# Mutating a nanobody against DNA polymerase III subunit chi

The target is DNA polymerase III subunit chi from Pseudomonadota.

Target sequence: MTKVDFYTGSEDKLRTACQLSHKAMQNGLRVLLHAPDEDTADKLDKLLWHYPPTAFMPHCRSHEADASTMPVVIGRDENFPHSELLISLHNTCLPFFSRFERVIEIVSQDDAEAKLGRERYVFYKDRGYELRHFDLRKTN

Starting nanobody, numbered sequentially along the chain: QVQLQESGGGLVQAGGSLRLSCAVSGITFSDLIFYWYRQAPGKQRELVAIIRTDGVTNYADSAKGRFTISRDNTKNTVYLQMDNLKPEDTAVYYCNALRDFTDYWGQGTQVTVSS

Modelled complex:
Amino acid sequence: MTKVDFYTGSEDKLRTACQLSHKAMQNGLRVLLHAPDEDTADKLDKLLWHYPPTAFMPHCRSHEADASTMPVVIGRDENFPHSELLISLHNTCLPFFSRFERVIEIVSQDDAEAKLGRERYVFYKDRGYELRHFDLRKTN
Amino acid sequence: QVQLQESGGGLVQAGGSLRLSCAVSGITFSDLIFYWYRQAPGKQRELVAIIRTDGVTNYADSAKGRFTISRDNTKNTVYLQMDNLKPEDTAVYYCNALRDFTDYWGQGTQVTVSS
């Protein structure tokens, strides 16, 4: 059954997503980063070449021919190769989340975003999914 | 220290009623979403009822029409009224509160329904 991890208190959701992708890749996991729009996907694509600063992050878009061989894939629709880890950049729950062994939800410090994050948490909790919470303001 | 203390469990005959209470201290009561769960021997814990901060309620199919969740903000207490009880309602009932991304749990109270 899918496990859901909430990372809250993020100062920059895209940087958080890149850091978590790097940690997952180091642990041998294949990662789907799922973006709500093309602007976010482009920003993630560019950011993954430089951030984290010392990381080498092979990645591509889900529609590219070699996507299934990449450790990190950026997707925007339901056509994607990976099923181990979903990192969502959406403010709503993705309908295909249960295809993944693990889902990461990222919640920024912005109050409007935090409210949407609480709604996503309740969505998973009401459905009986295992939830973990990591408050980024309390780490490091 | 946040505490959730359940009470009101016990033995009751089929067709009878019980009211469970969950007294809350150590946290602002009005900020909480409350859940009642139950767990029968050899079964997974299951959701029974939800009451949100605004008083909106939801029920599992097994509880609809028989169980009523309510909250009293002046007594800092959540209730589960259980009517027309059946032997299959026999379980440990747990009160659970959610604030933001943090869950608080009571110890549970036993409900036993005899035929």

All structures and changes in binding described here come from computation, not measurement.

## 1. D100->I and F101->L

Both mutations fall in the nanobody's CDR3. D100 packs against target R118 and forms a salt bridge with it, while F101 nestles among target F6, T8, V107, G117, R118, Y121 and H133.

Predicted binding is far weaker than for the starting design, which remains the running best. The mutant has no reliable pose from which to read contacts. Losing a charge pair and a broadly packed ring together could explain this, but we cannot apportion the blame.

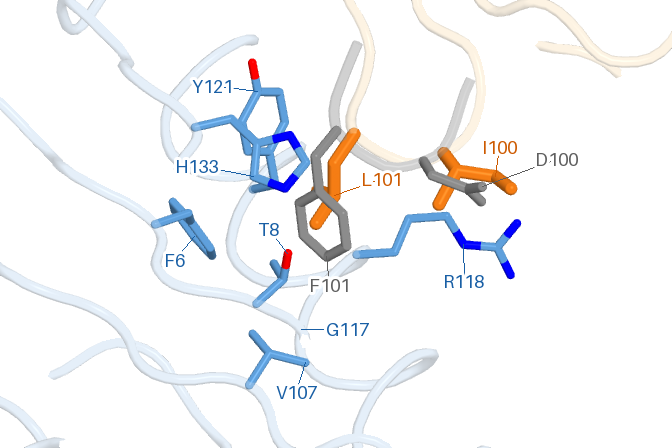
D100->I and F101->L near target F6, R118, Y121 and H133, with old side chains in gray, new ones in orange and target residues in blue. These views use one predicted model apiece and draw its polar contacts as dashes; the text counts only contacts that most of the models share.

## 2. I50->T

In CDR2, I50 rests against target D126. The mutation is computed to be favorable, and T50 is carried forward in the running best.

The threonine only grazes D126, so the gain does not come from extra packing. A smaller, more polar neighbor may suit the carboxylate better than a hydrocarbon pressed against it.

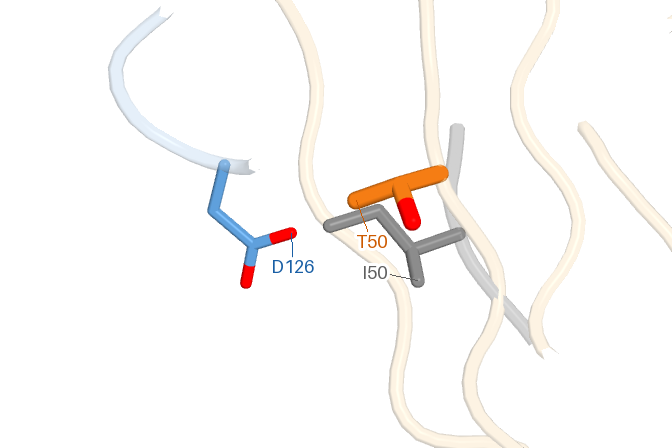
I50->T beside target D126.

## 3. R52->W

R52, also in CDR2, forms a salt bridge with target D126. With tryptophan here, the mutant badly underperforms in silico and is dropped.

No dependable binding mode emerges. Presumably a bulky, neutral indole is a poor substitute for a flexible cation beside an aspartate, though loss of charge and added bulk cannot be told apart.

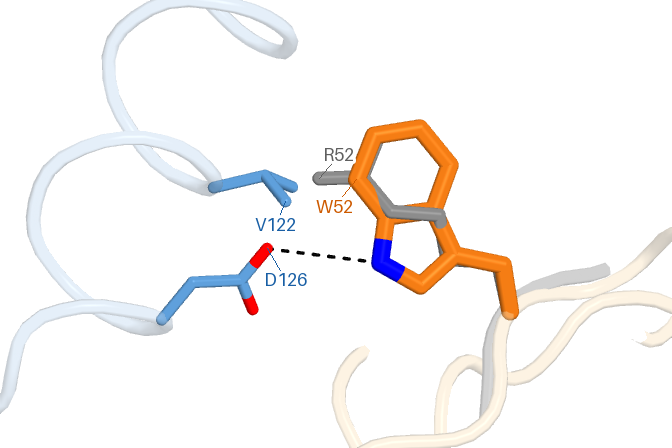
R52->W with target V122 and D126.

## 4. R52->N and F101->L

This mutant alters both R52, the salt-bridge partner of target D126, and F101, which in the running best adds a backbone hydrogen bond to target H133 to its extensive packing. Predicted affinity is much lower, and neither mutation is kept.

N52 makes no persistent contact with the target. L101 retains the backbone bond but packs only against target Y121 and H133, and a new contact between the nanobody's L47 and target G128 does not compensate. Leucine seems too small to fill the ring's place, although the missing salt bridge may matter as well.

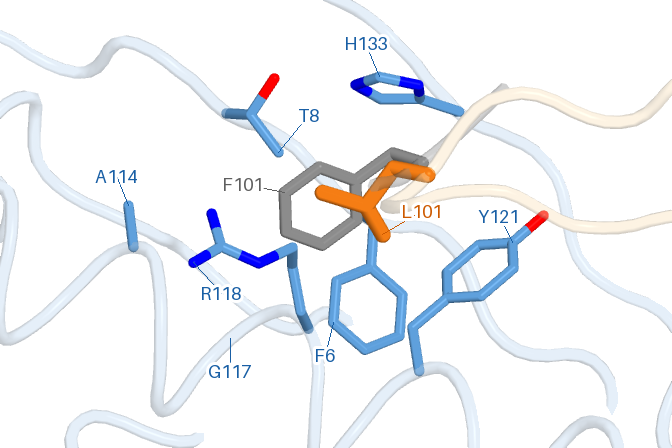
F101->L among target F6, T8, R118, Y121 and H133.

## 5. D103->E

D103 in CDR3 hydrogen-bonds to target Y121 and forms a salt bridge with target K125. Lengthening it by one methylene is predicted to boost binding, so E103 joins T50 in the running best.

Glutamate preserves both polar interactions and now also packs against Y121 and K125. The extra reach probably lets the side chain lie along these residues while keeping its carboxylate in position.

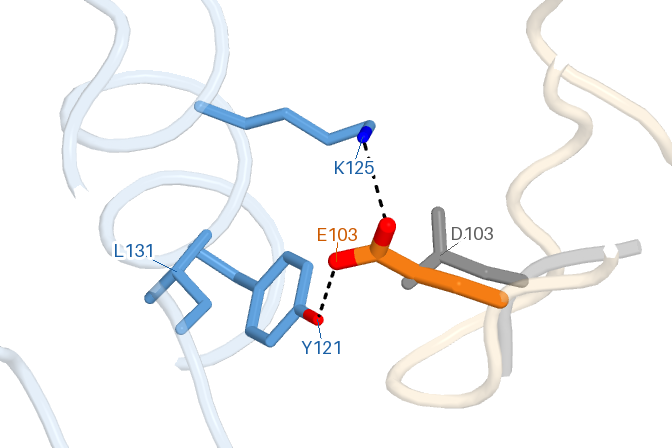
D103->E with target Y121, K125 and L131.

## 6. N96->Y and F101->I

At the base of CDR3, N96 hydrogen-bonds to target K125, while F101 occupies the patch between target F6, Y121 and H133. The pair of mutations is computed to be strongly unfavorable, leaving the running best unchanged.

The model cannot place this mutant with confidence. Isoleucine may be a poor stand-in for a flat ring, and tyrosine may crowd the lysine. Either could be responsible.

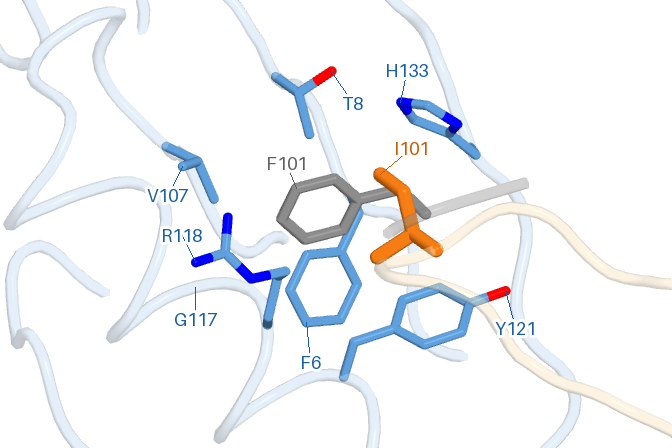
F101->I among target F6, V107, R118, Y121 and H133.

## 7. L98->F

L98 in CDR3 lies against Y121 and K125 on the target's helix. Predicted binding is weaker with phenylalanine, so leucine stays.

F98 keeps both contacts and even reaches target V122, so the contacts alone do not explain the decline. Perhaps the rigid ring fits this stretch of helix less comfortably.

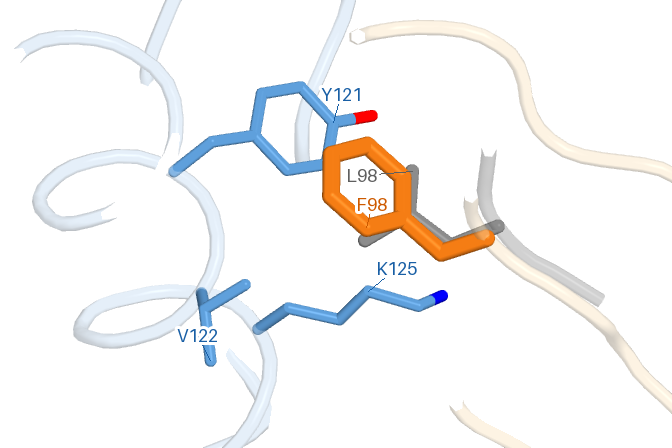
L98->F against target Y121, V122 and K125.

## 8. V56->I

V56 sits in CDR2 and has no lasting contact with the target. Predicted affinity is essentially unchanged, and the mutation is not adopted.

I56 makes no steady contact either. An added methyl group away from the interface apparently has little to offer.

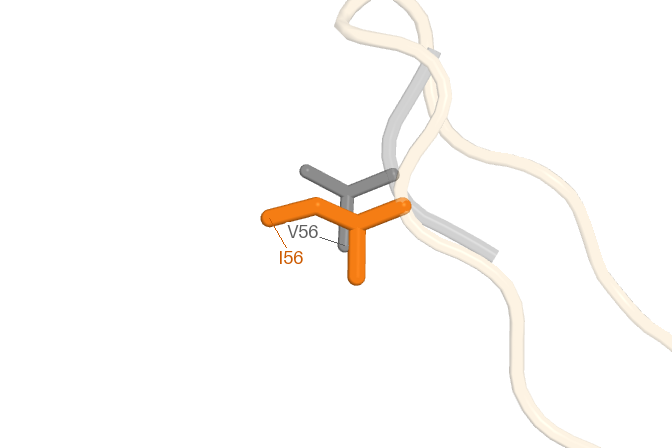
V56->I, with no target residue near enough to be drawn.

## 9. D100->S

Here the nanobody's D100, which both packs on target R118 and pairs with its charge, is replaced alone. The mutant performs about as well in silico as the running best, which keeps its aspartate.

S100 still packs against R118 but cannot form the salt bridge. That charge pair therefore seems to contribute little on balance, perhaps because water competes for both partners.

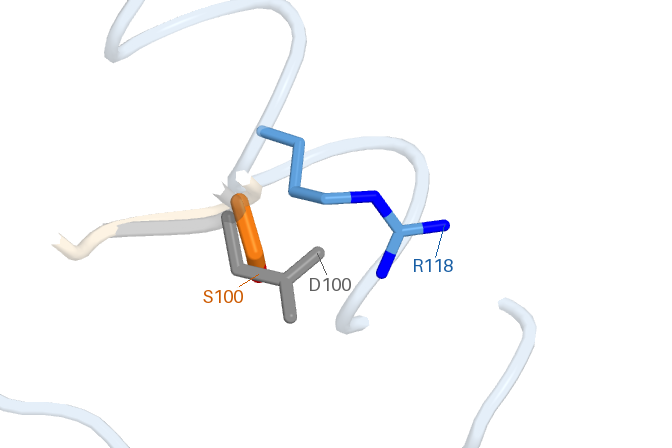
D100->S beside target R118.

## 10. D100->Y

The same aspartate, the nanobody's salt-bridge partner for target R118, now becomes a large aromatic. The mutation is computed to be roughly neutral and is not carried forward.

Y100 packs against R118, as aromatic rings often do with arginine. Since serine and tyrosine both serve, staying in contact with R118 may matter more than size or charge.

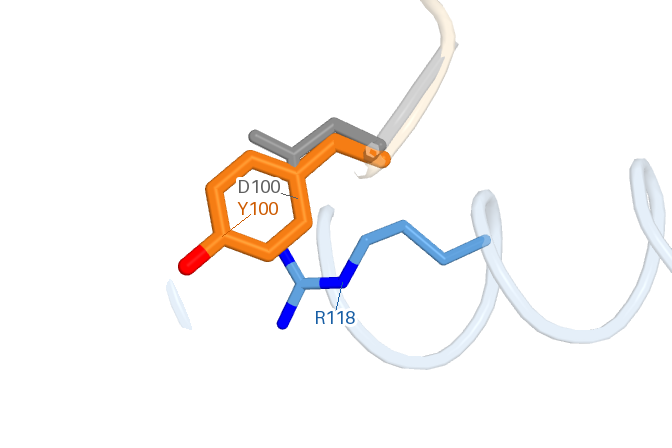
D100->Y beside target R118.

## 11. N96->Y

This time N96, the nanobody residue hydrogen-bonded to target K125, changes by itself. The mutation is predicted to diminish binding sharply, and N96 is retained.

Y96 still hydrogen-bonds to K125 and also packs against it, but its neighbors suffer. The nanobody's L98 loses its packing on K125, and E103 loses its packing on both K125 and target Y121. The ring appears to disrupt a close-fitting arrangement around the lysine, which could also account for mutant 6 without invoking position 101.

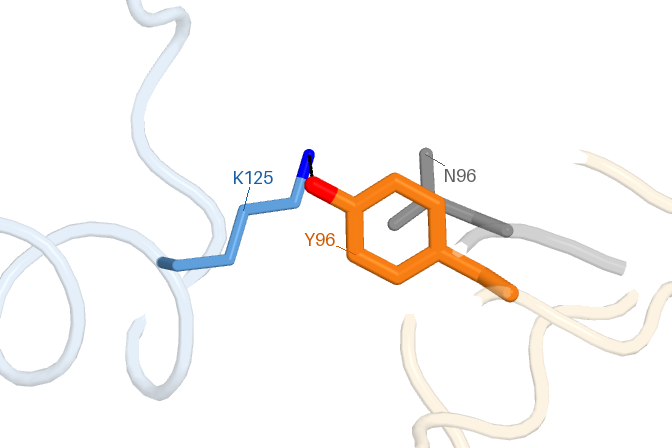
N96->Y beside target K125.

## 12. L98->T and T102->K

Within CDR3, L98 packs on target Y121 and K125, and T102 just brushes target H133. This mutant falls far short of the running best in silico and is set aside.

T98 still contacts Y121 and K125, while K102 brings a positive charge close to target K138. The nanobody's E103 also loses its hydrogen bond to Y121 and its packing on Y121 and K125. Repulsion between the lysines could shift the loop, but the shorter side chain at 98 may contribute too.

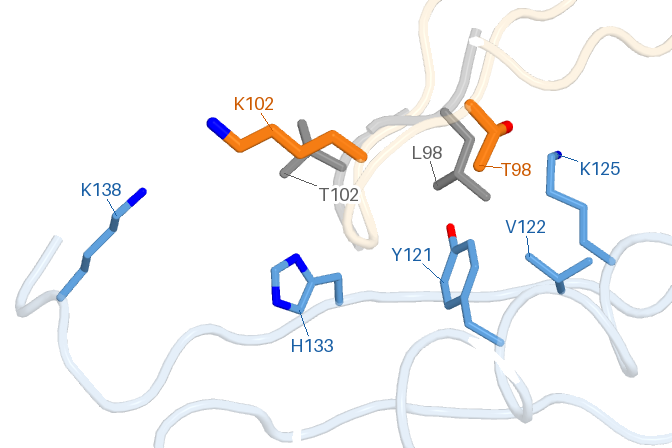
L98->T and T102->K with target Y121, K125, H133 and K138.

## 13. L98->M and D100->G

These mutations replace two CDR3 contacts with the target's helix: L98 on Y121 and K125, and D100 on R118. Predicted binding is much weaker, so the running best stands.

M98 keeps leucine's contacts and adds target V122, whereas G100 scarcely reaches R118. Glycine may loosen the loop as well as giving up packing. However, F98 also reached V122 and was unfavorable, so methionine cannot be cleared.

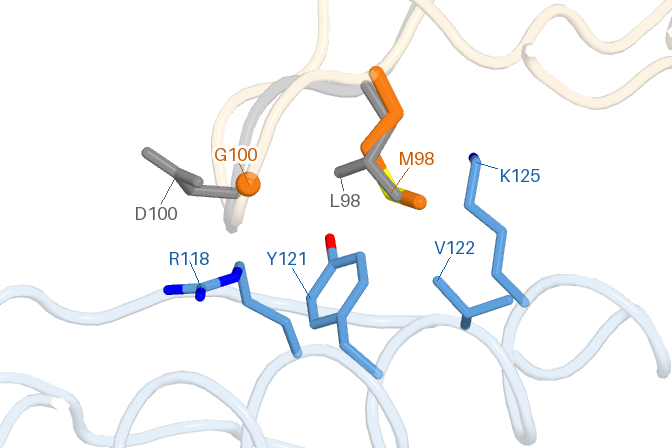
L98->M and D100->G with target R118, Y121, V122 and K125.

## 14. D100->I

Isoleucine now replaces the nanobody's D100, the partner of target R118, with F101 left intact. Predicted affinity is far lower, and the aspartate stays.

I100 makes only glancing contact with target R118 and Y121. Lost charge is an unlikely explanation, given that serine and tyrosine are tolerated. More plausibly, the β-branched, nonpolar side chain suits this loop poorly and cannot settle against R118. This mutation alone could explain mutant 1.

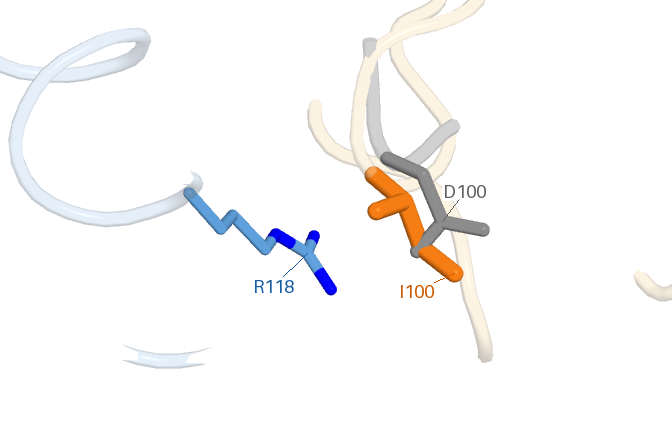
D100->I beside target R118.

## 15. I33->R and F34->L

Both positions are in CDR1. In the running best, I33 only skims target V122, and F34 has no consistent target contact. The double mutant outperforms in silico and becomes the running best, with both mutations kept.

R33 packs against V122 and forms a salt bridge with target D126, while the nanobody's R52 loses its own bridge to that residue. L34 makes no steady contact with the target. Arginine at 33 plausibly helps by combining packing and charge pairing in one side chain, but an indirect effect of L34 cannot be excluded.

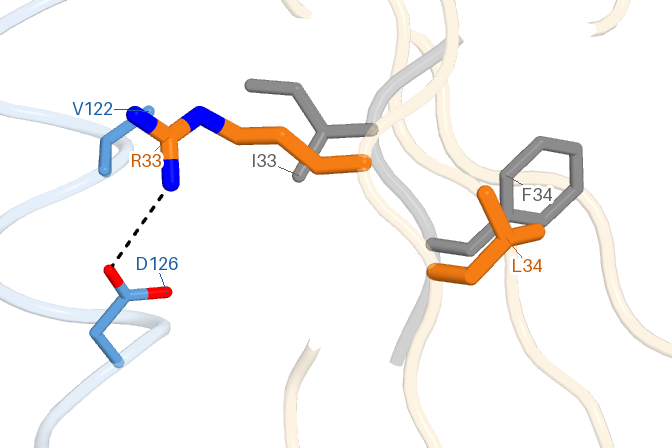
I33->R and F34->L with target V122 and D126.

## The best design and what the target wants

The best design overall carries I33->R, F34->L, I50->T and D103->E. Its predicted binding is far stronger than that of the starting nanobody, and its interface is modelled with confidence.

Final sequence: QVQLQESGGGLVQAGGSLRLSCAVSGITFSDLRLYWYRQAPGKQRELVATIRTDGVTNYADSAKGRFTISRDNTKNTVYLQMDNLKPEDTAVYYCNALRDFTEYWGQGTQVTVSS

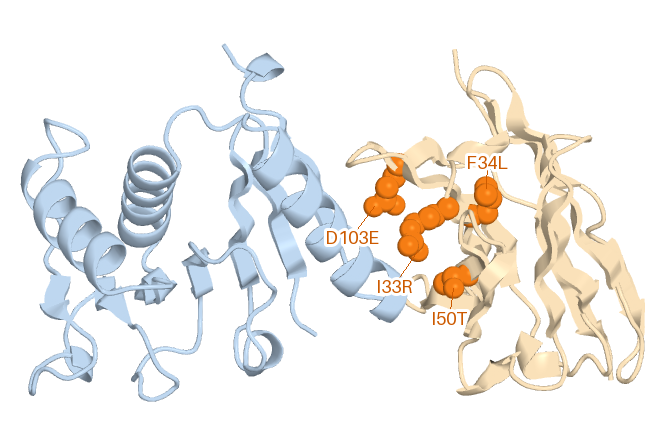
The whole final complex, with the target in pale blue, the nanobody in pale orange and side chains that differ from the start as orange spheres.

The predictions favor a nanobody that follows the target's helix from G117 to D126 and sets F101 between that helix and the adjacent strands, with a backbone hydrogen bond to target H133. Phenylalanine is the safest choice there, although it was never replaced on its own.

Around target Y121 and K125, the preferred nanobody residues are a compact hydrogen-bonding N96, an aliphatic L98 and a long, acidic E103, with framework Y37 also hydrogen-bonding to the lysine. Opposite target R118, position 100 accepts aspartate, serine or tyrosine, all of which maintain packing.

Target D126 appears to want a nearby arginine, supplied by the nanobody's R33 in the final design, along with a hydrogen bond from Y35 and a small polar residue at 50. Framework L47 adds packing on target D126 and G128.

The predictions argue against tyrosine at nanobody position 96, phenylalanine at 98, isoleucine at 100 and, at least while R52 holds the salt bridge, tryptophan at 52. Glycine at 100 and a positive charge at 102, near target K138, are also suspect, though each was seen only alongside another mutation.